Interviewer: The target is an MmpS family transport accessory protein from Streptomyces, possibly just one domain of it: MRYEVTGTAESVSIAYSTWQDGDQSTSQVTARSLPWTKEVTAKGFMKGATLGVTLGESGGEVACSVIVDDQPPRRATASGAFATATCSGS

The starting binder is a nanobody, numbered sequentially along its chain: QVQLVESGGRLVQTGGSLRLSCAASGDTFSIVQMGWFRQAPGKEREFVAAIIWGLNVAYYADSVAGRFTISRDNAKNTVALQMNSLKPEDTAIYYCAAEARGESGRNIWYWGQGTQVTVSS

Co-folded model of the target and the binder:
């Protein structure tokens, strides 16, 4: 699966689901440039895959996307300081 | 409509600990994140901490990282802010805040009335 974050922000905080040995965990990163992408291998059941993007004090506009195989992306948007977009896979 | 009610603000000494609580009611299904801002006298309101509802992931302002912990009780639509190693600089009115999904996909911020935290020397 692939996580994508697009938009016009100076920096954003990104949180996303990862898997190791069937266990789900969450990784966080600060992205200083967009677009940001991450490919992740999911193990076991794919439900609960989530991507969250939080804008900083400077605000901006952001969109998140979760792409599972060849299915249409799951998308959400947010704008303004500290606003959050969250996207979930199926 | 989301209503937020804070509690727990009081006077504490430097180095002390304090736990704030915020209960959400109303259209809580629309909440996308919930957390805390604060405003000291003569300063602008600043971000403190929040939890992203869908991921249940917390994030913090640098000034409080390692000292404050935000937690969520899903059964009660409640967030708590555990504040340790308090400093006089933490003196402020603490506002619970929630970002919620509104009509037409636009998110709306809701604010509590605030609870006063005072940290004495």

Designer: All structures and binding outcomes here are computational predictions, not measurements.

Interviewer: What happens with G54P and V57S, both in the binder's CDR2?

Designer: Gly54 grazes the target's Thr50, while Val57 rests against its Ala15, Thr26 and Gln28. Predicted binding is essentially unchanged, so neither swap stays. The variant has no reliable modelled pose to explain why.

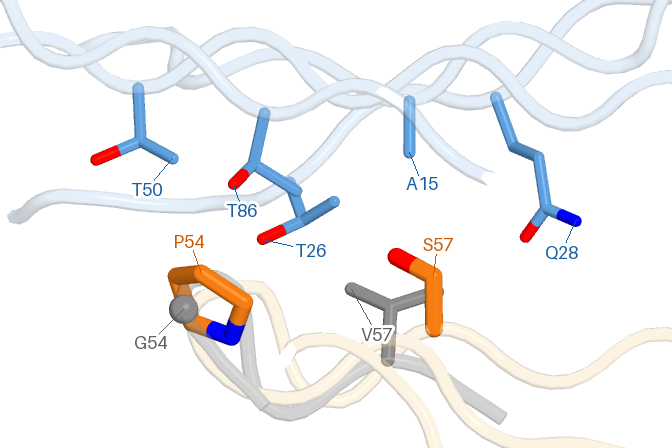
G54P and V57S near target Ala15, Thr26, Gln28 and Thr50, with old side chains gray, new ones orange and target residues blue. Dashes in these pictures mark polar contacts in a single prediction; a bond that most other predictions lack is treated as absent in the text.

Interviewer: And A58N with E99S?

Designer: Ala58 in CDR2 brushes target Gln28. Glu99 in CDR3 lies against target Ala83 and hydrogen-bonds to the Thr84 backbone. The pair is predicted to impair binding. The pose is uncertain, but serine may be too short for that bond.

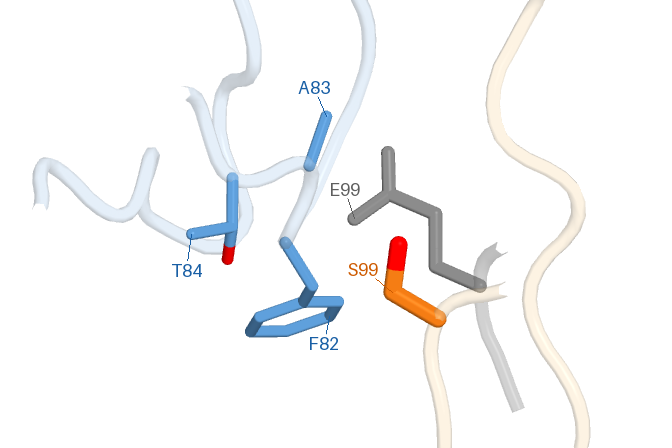
E99S beside target Phe82, Ala83 and Thr84.

Interviewer: What about L55T alone?

Designer: Leu55 in CDR2 sits on target Ala15 and Thr50. Threonine is expected to impair binding. No dependable pose emerges, though a shorter, more polar side chain would plausibly cover that patch less well.

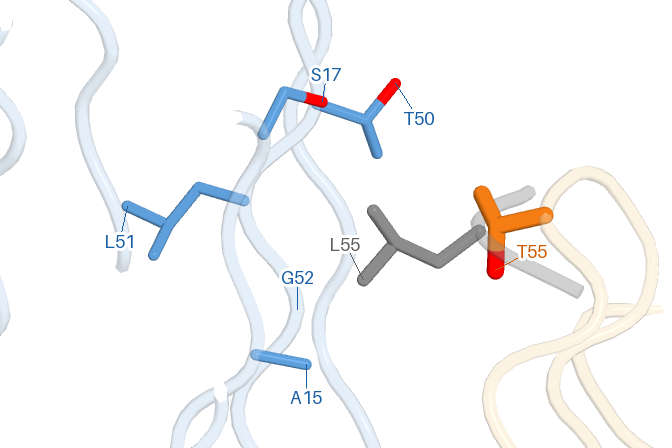
L55T, overlaid on the earlier design's pose, near target Ala15, Thr50 and Leu51.

Interviewer: How about Y59V and E99D?

Designer: Tyr59 in CDR2 leans on target Thr54, and Glu99 meets Ala83 and Thr84. Predicted binding holds level, so neither is kept. Val59 only skims target Ser13 and Gln28, while Asp99 retains the backbone bond but leaves Ala83. New contacts may compensate: binder Leu55 reaches target Tyr16, and binder Asn107 reaches Ala78 and Ala83.

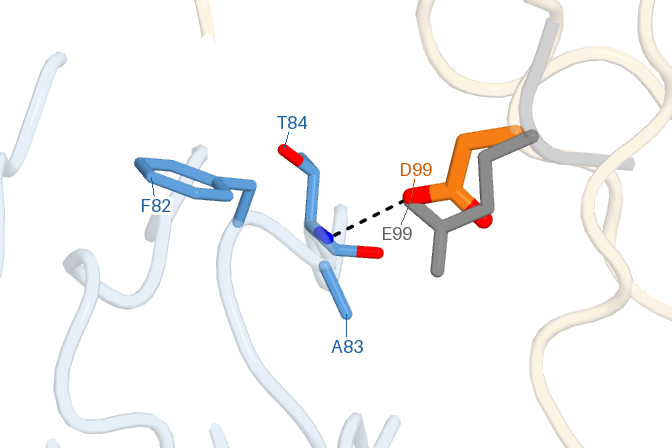
E99D beside target Phe82, Ala83 and Thr84.

Interviewer: And E99W?

Designer: This replaces the glutamate bonded to the target's Thr84 backbone, and is predicted to impair binding. The pose is unresolved, but tryptophan is bulky and cannot accept a hydrogen bond as a carboxylate does.

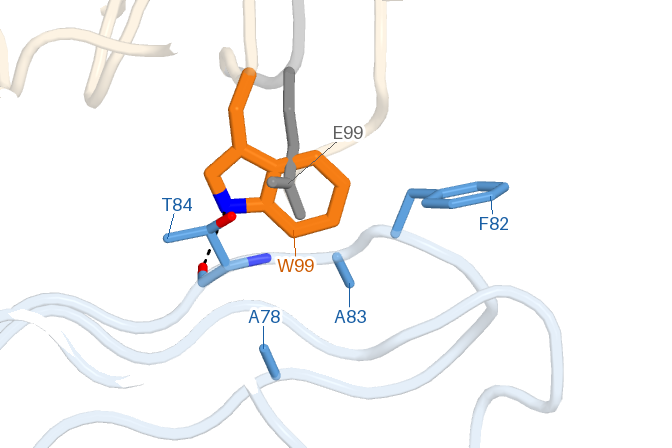
E99W near target Ala78, Phe82, Ala83 and Thr84.

Interviewer: What if V57P accompanies E99D?

Designer: Val57 covers target Ala15, Thr26 and Gln28, and Glu99 meets Ala83 and Thr84. The prediction is impaired binding, without a trustworthy pose. Aspartate was tolerated alongside Y59V, so proline may be distorting the backbone, though it isn't tested alone.

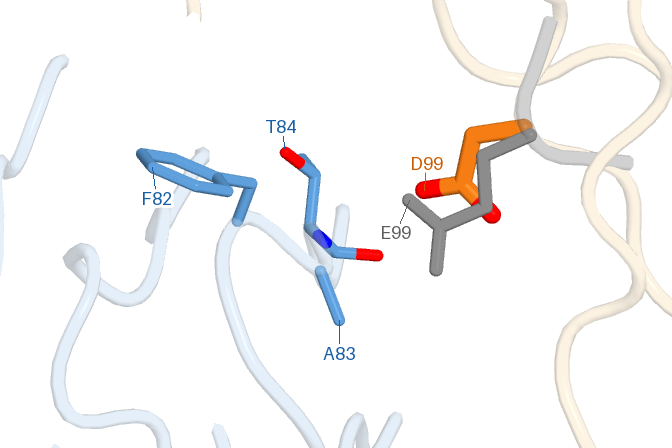
E99D, overlaid on the earlier design's pose, beside target Phe82, Ala83 and Thr84.

Interviewer: And E99I by itself?

Designer: Glu99 offers both packing on target Ala83 and a bond to Thr84. Isoleucine is predicted to impair binding. Its placement is unclear, but a hydrocarbon side chain cannot supply that bond.

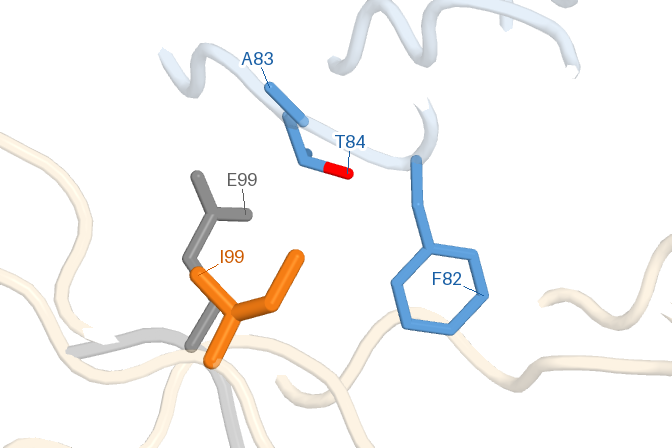
E99I beside target Phe82, Ala83 and Thr84.

Interviewer: What does G54I do?

Designer: Gly54 has only a glancing contact with target Thr50. Isoleucine is predicted to improve binding greatly, making this the best design so far. It nestles against target Thr50 and Thr86, and binder Val32 now meets Thr84. Threonines carry methyl groups, so the branched hydrocarbon probably buries surface that glycine left exposed.

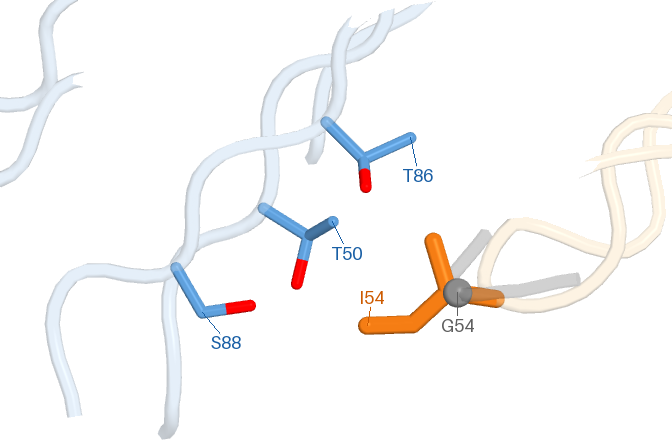
G54I beside target Thr50, Thr86 and Ser88.

Interviewer: With Ile54 in place, what about A58D and Y59F?

Designer: Ala58 brushes target Gln28, and Tyr59 rests on Thr54. Together the swaps are expected to impair binding. The new residues touch the same partners, so contacts don't explain it.

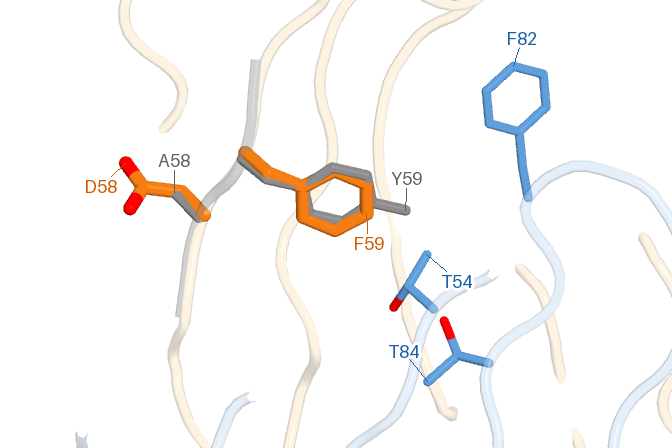
Y59F and A58D, with target Thr54, Phe82 and Thr84.

Interviewer: And V57L with W109G?

Designer: Val57 sits on target Ala15, Thr26 and Gln28, while Trp109 in CDR3 presses against Phe82. Here the prediction is severely impaired binding, with no credible pose. Removing the large ring probably uncovers Phe82, but leucine could contribute too.

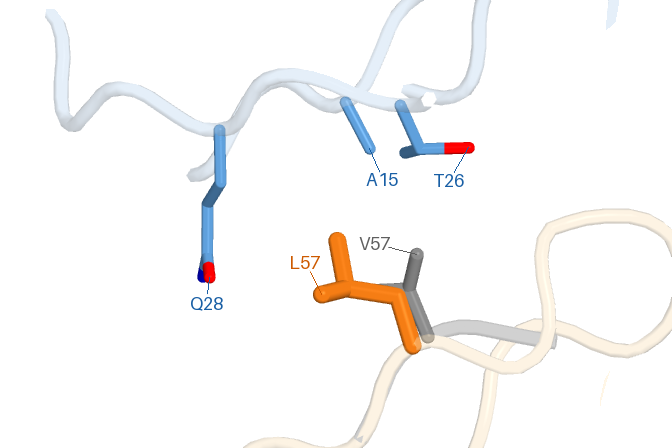
V57L near target Ala15, Thr26 and Gln28.

Interviewer: How do V57T and E99W fare?

Designer: They replace the valine on target Ala15, Thr26 and Gln28 and the glutamate on Ala83 and Thr84. The combination is predicted to impair binding sharply and yields no clear pose. Tryptophan was already unfavorable alone; threonine's share is unknown.

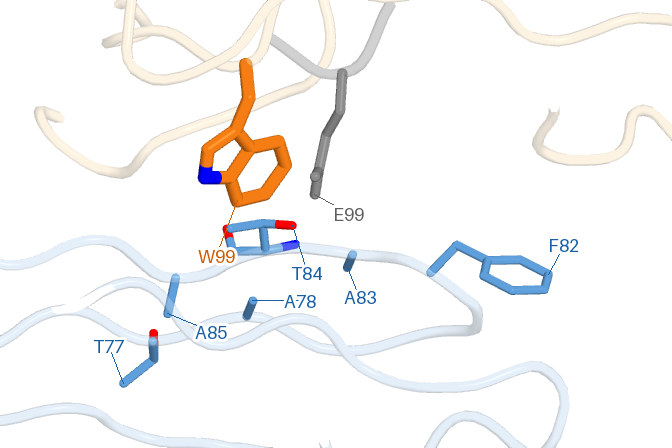
E99W near target Phe82, Ala83, Thr84 and Ala85.

Interviewer: What about V32I and A58G?

Designer: Val32 in CDR1 touches target Thr84, and Ala58 skims Gln28. These swaps are predicted to improve binding, giving a new best design so far. Ile32 stays on Thr84, and the Gly58 backbone hydrogen-bonds to Gln28, although binder Val57 slips off Ala15. Fuller packing or the new bond could be responsible.

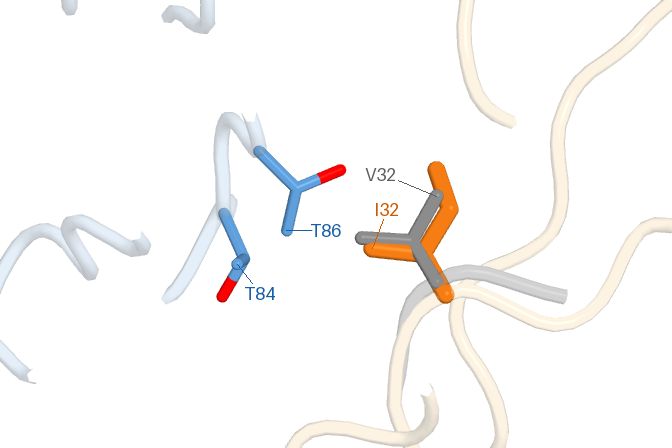
V32I beside target Thr84 and Thr86.

Interviewer: From there, Y59F and R101L?

Designer: Tyr59 lies on target Thr54, while Arg101 in CDR3 has no lasting target contact. Predicted binding hardly moves, and both swaps are dropped. Phe59 shifts to target Ser13, binder Gln33 settles against Thr84, and Leu101 remains unengaged. The tyrosine hydroxyl seems dispensable here.

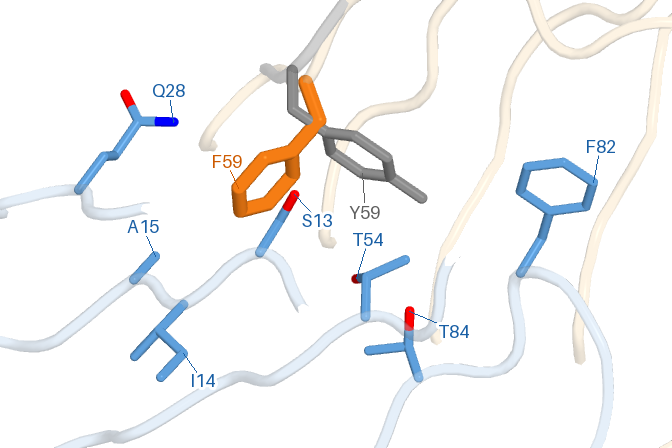
Y59F near target Ser13, Gln28 and Thr54.

Interviewer: And L55F with G58Q?

Designer: Leu55 covers target Ala15 and Thr50, and Gly58 bonds to Gln28. The variant is expected to impair binding substantially. Phe55 spreads onto target Tyr16, Thr26, Leu51 and Gly52, and binder Asn107 bonds to the Thr84 backbone. However, Gln58 loses the Gln28 bond, binder Ile52 leaves Thr84, and Ile54 leaves Thr86. Either swap may be displacing the loop.

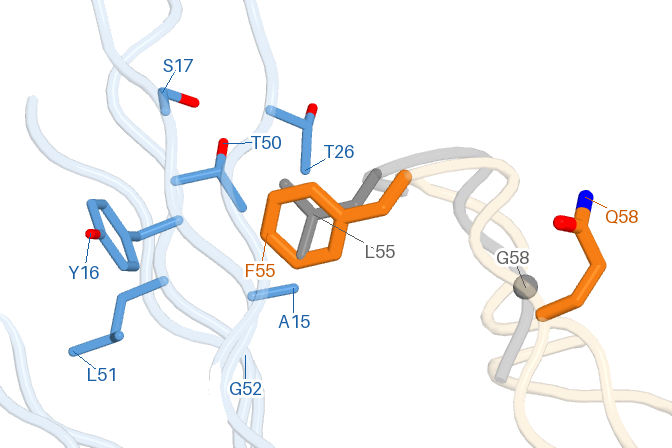
L55F and G58Q, with target Ala15, Tyr16, Thr26, Thr50 and Leu51.

Interviewer: What comes of L55M and Y59N?

Designer: Leu55 rests on target Ala15 and Thr50, and Tyr59 on Thr54. The pair is predicted to improve binding and becomes the best design so far. Met55 additionally reaches target Tyr16 and Leu51, Asn59 hydrogen-bonds to Ser13, Gln28 and Thr54, and binder Gln33 packs against Thr84. Flexible methionine may fit without crowding, and an amide suits those polar neighbors, but their contributions aren't separated.

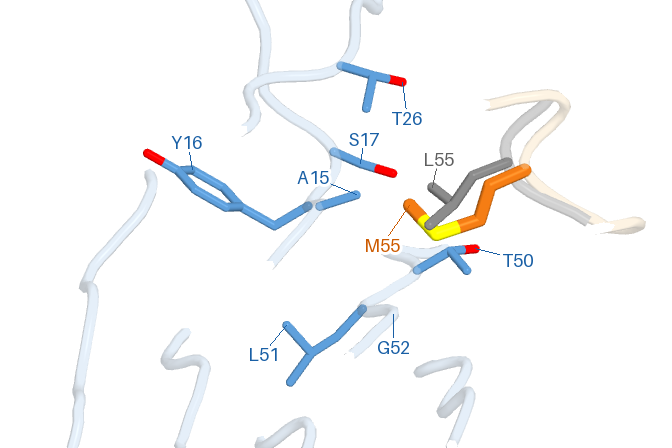
L55M among target Ala15, Tyr16, Thr50 and Leu51.

Interviewer: On that background, I54F and G58A?

Designer: Ile54 contacts target Thr50 and Thr86, and Gly58 bonds to Gln28. Binding is predicted to be impaired. Ala58 preserves the bond, but Phe54 finds no stable contact and binder Gln33 stops packing on Thr84. That suggests the ring fits the threonines poorly, though alanine may also matter.

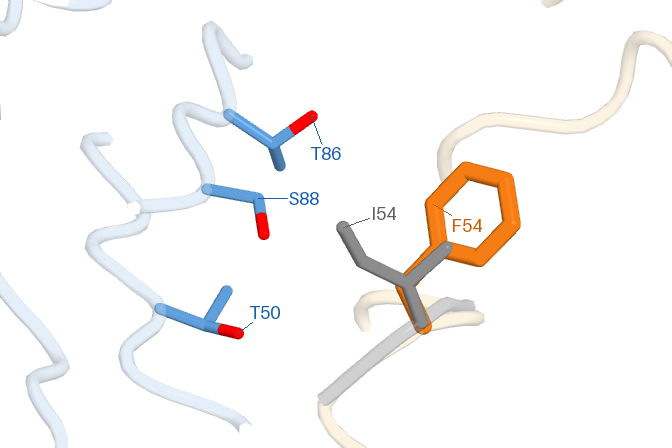
I54F near target Thr50, Thr86 and Ser88.

Interviewer: And N59Y with E99L?

Designer: Asn59 bonds to target Ser13, Gln28 and Thr54, and Glu99 meets Ala83 and Thr84. These swaps are predicted to impair binding. Tyr59 merely rests on Ser13 and Thr54, while Leu99 keeps only Ala83. Binder Gln33 trades packing on Thr84 for a bond to its backbone. The hydrogen bonds lost at both swapped positions probably outweigh that.

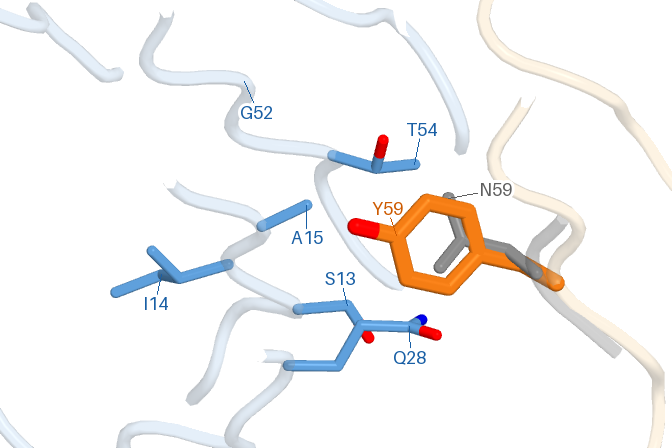
N59Y near target Ser13, Gln28 and Thr54.

Interviewer: Which design is best overall?

Designer: The one carrying V32I, G54I, L55M, A58G and Y59N. It is confidently modelled and predicted to bind far better than the start: QVQLVESGGRLVQTGGSLRLSCAASGDTFSIIQMGWFRQAPGKEREFVAAIIWIMNVGNYADSVAGRFTISRDNAKNTVALQMNSLKPEDTAIYYCAAEARGESGRNIWYWGQGTQVTVSS

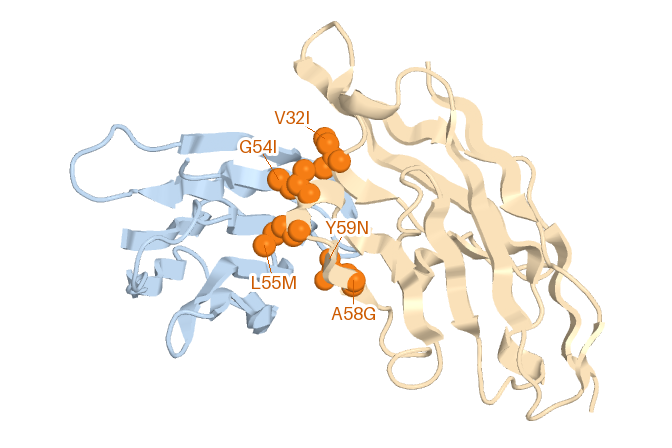
The final complex, target pale blue and binder pale orange, with side chains that differ from the start as orange spheres.

Interviewer: What does this target want from a binder?

Designer: The predictions favor a mix of snug packing and hydrogen bonds across its strands. The clearest gain is a branched aliphatic side chain at binder position 54, against target Thr50 and Thr86. Binder Ile32 and Ile52 cover target Thr84, Met55 covers Ala15, Tyr16, Thr50 and Leu51, and Val57 sits on Ala15, Thr26 and Gln28.

Target Phe82 is surrounded by binder aromatics: framework Phe37 and Phe47, plus Trp109. For polar partners, the predictions favor binder Gln33 bonding to Thr84 and the Phe82 backbone, an acid at 99 for the Thr84 backbone, glycine at 58 beside Gln28, and asparagine at 59 for Ser13, Gln28 and Thr54.

They argue against threonine at binder position 55 and hydrophobic residues at 99. With less certainty, since these swaps came in pairs, they also disfavor phenylalanine at 54 or 55, proline at 57, larger residues at 58 and removing Trp109.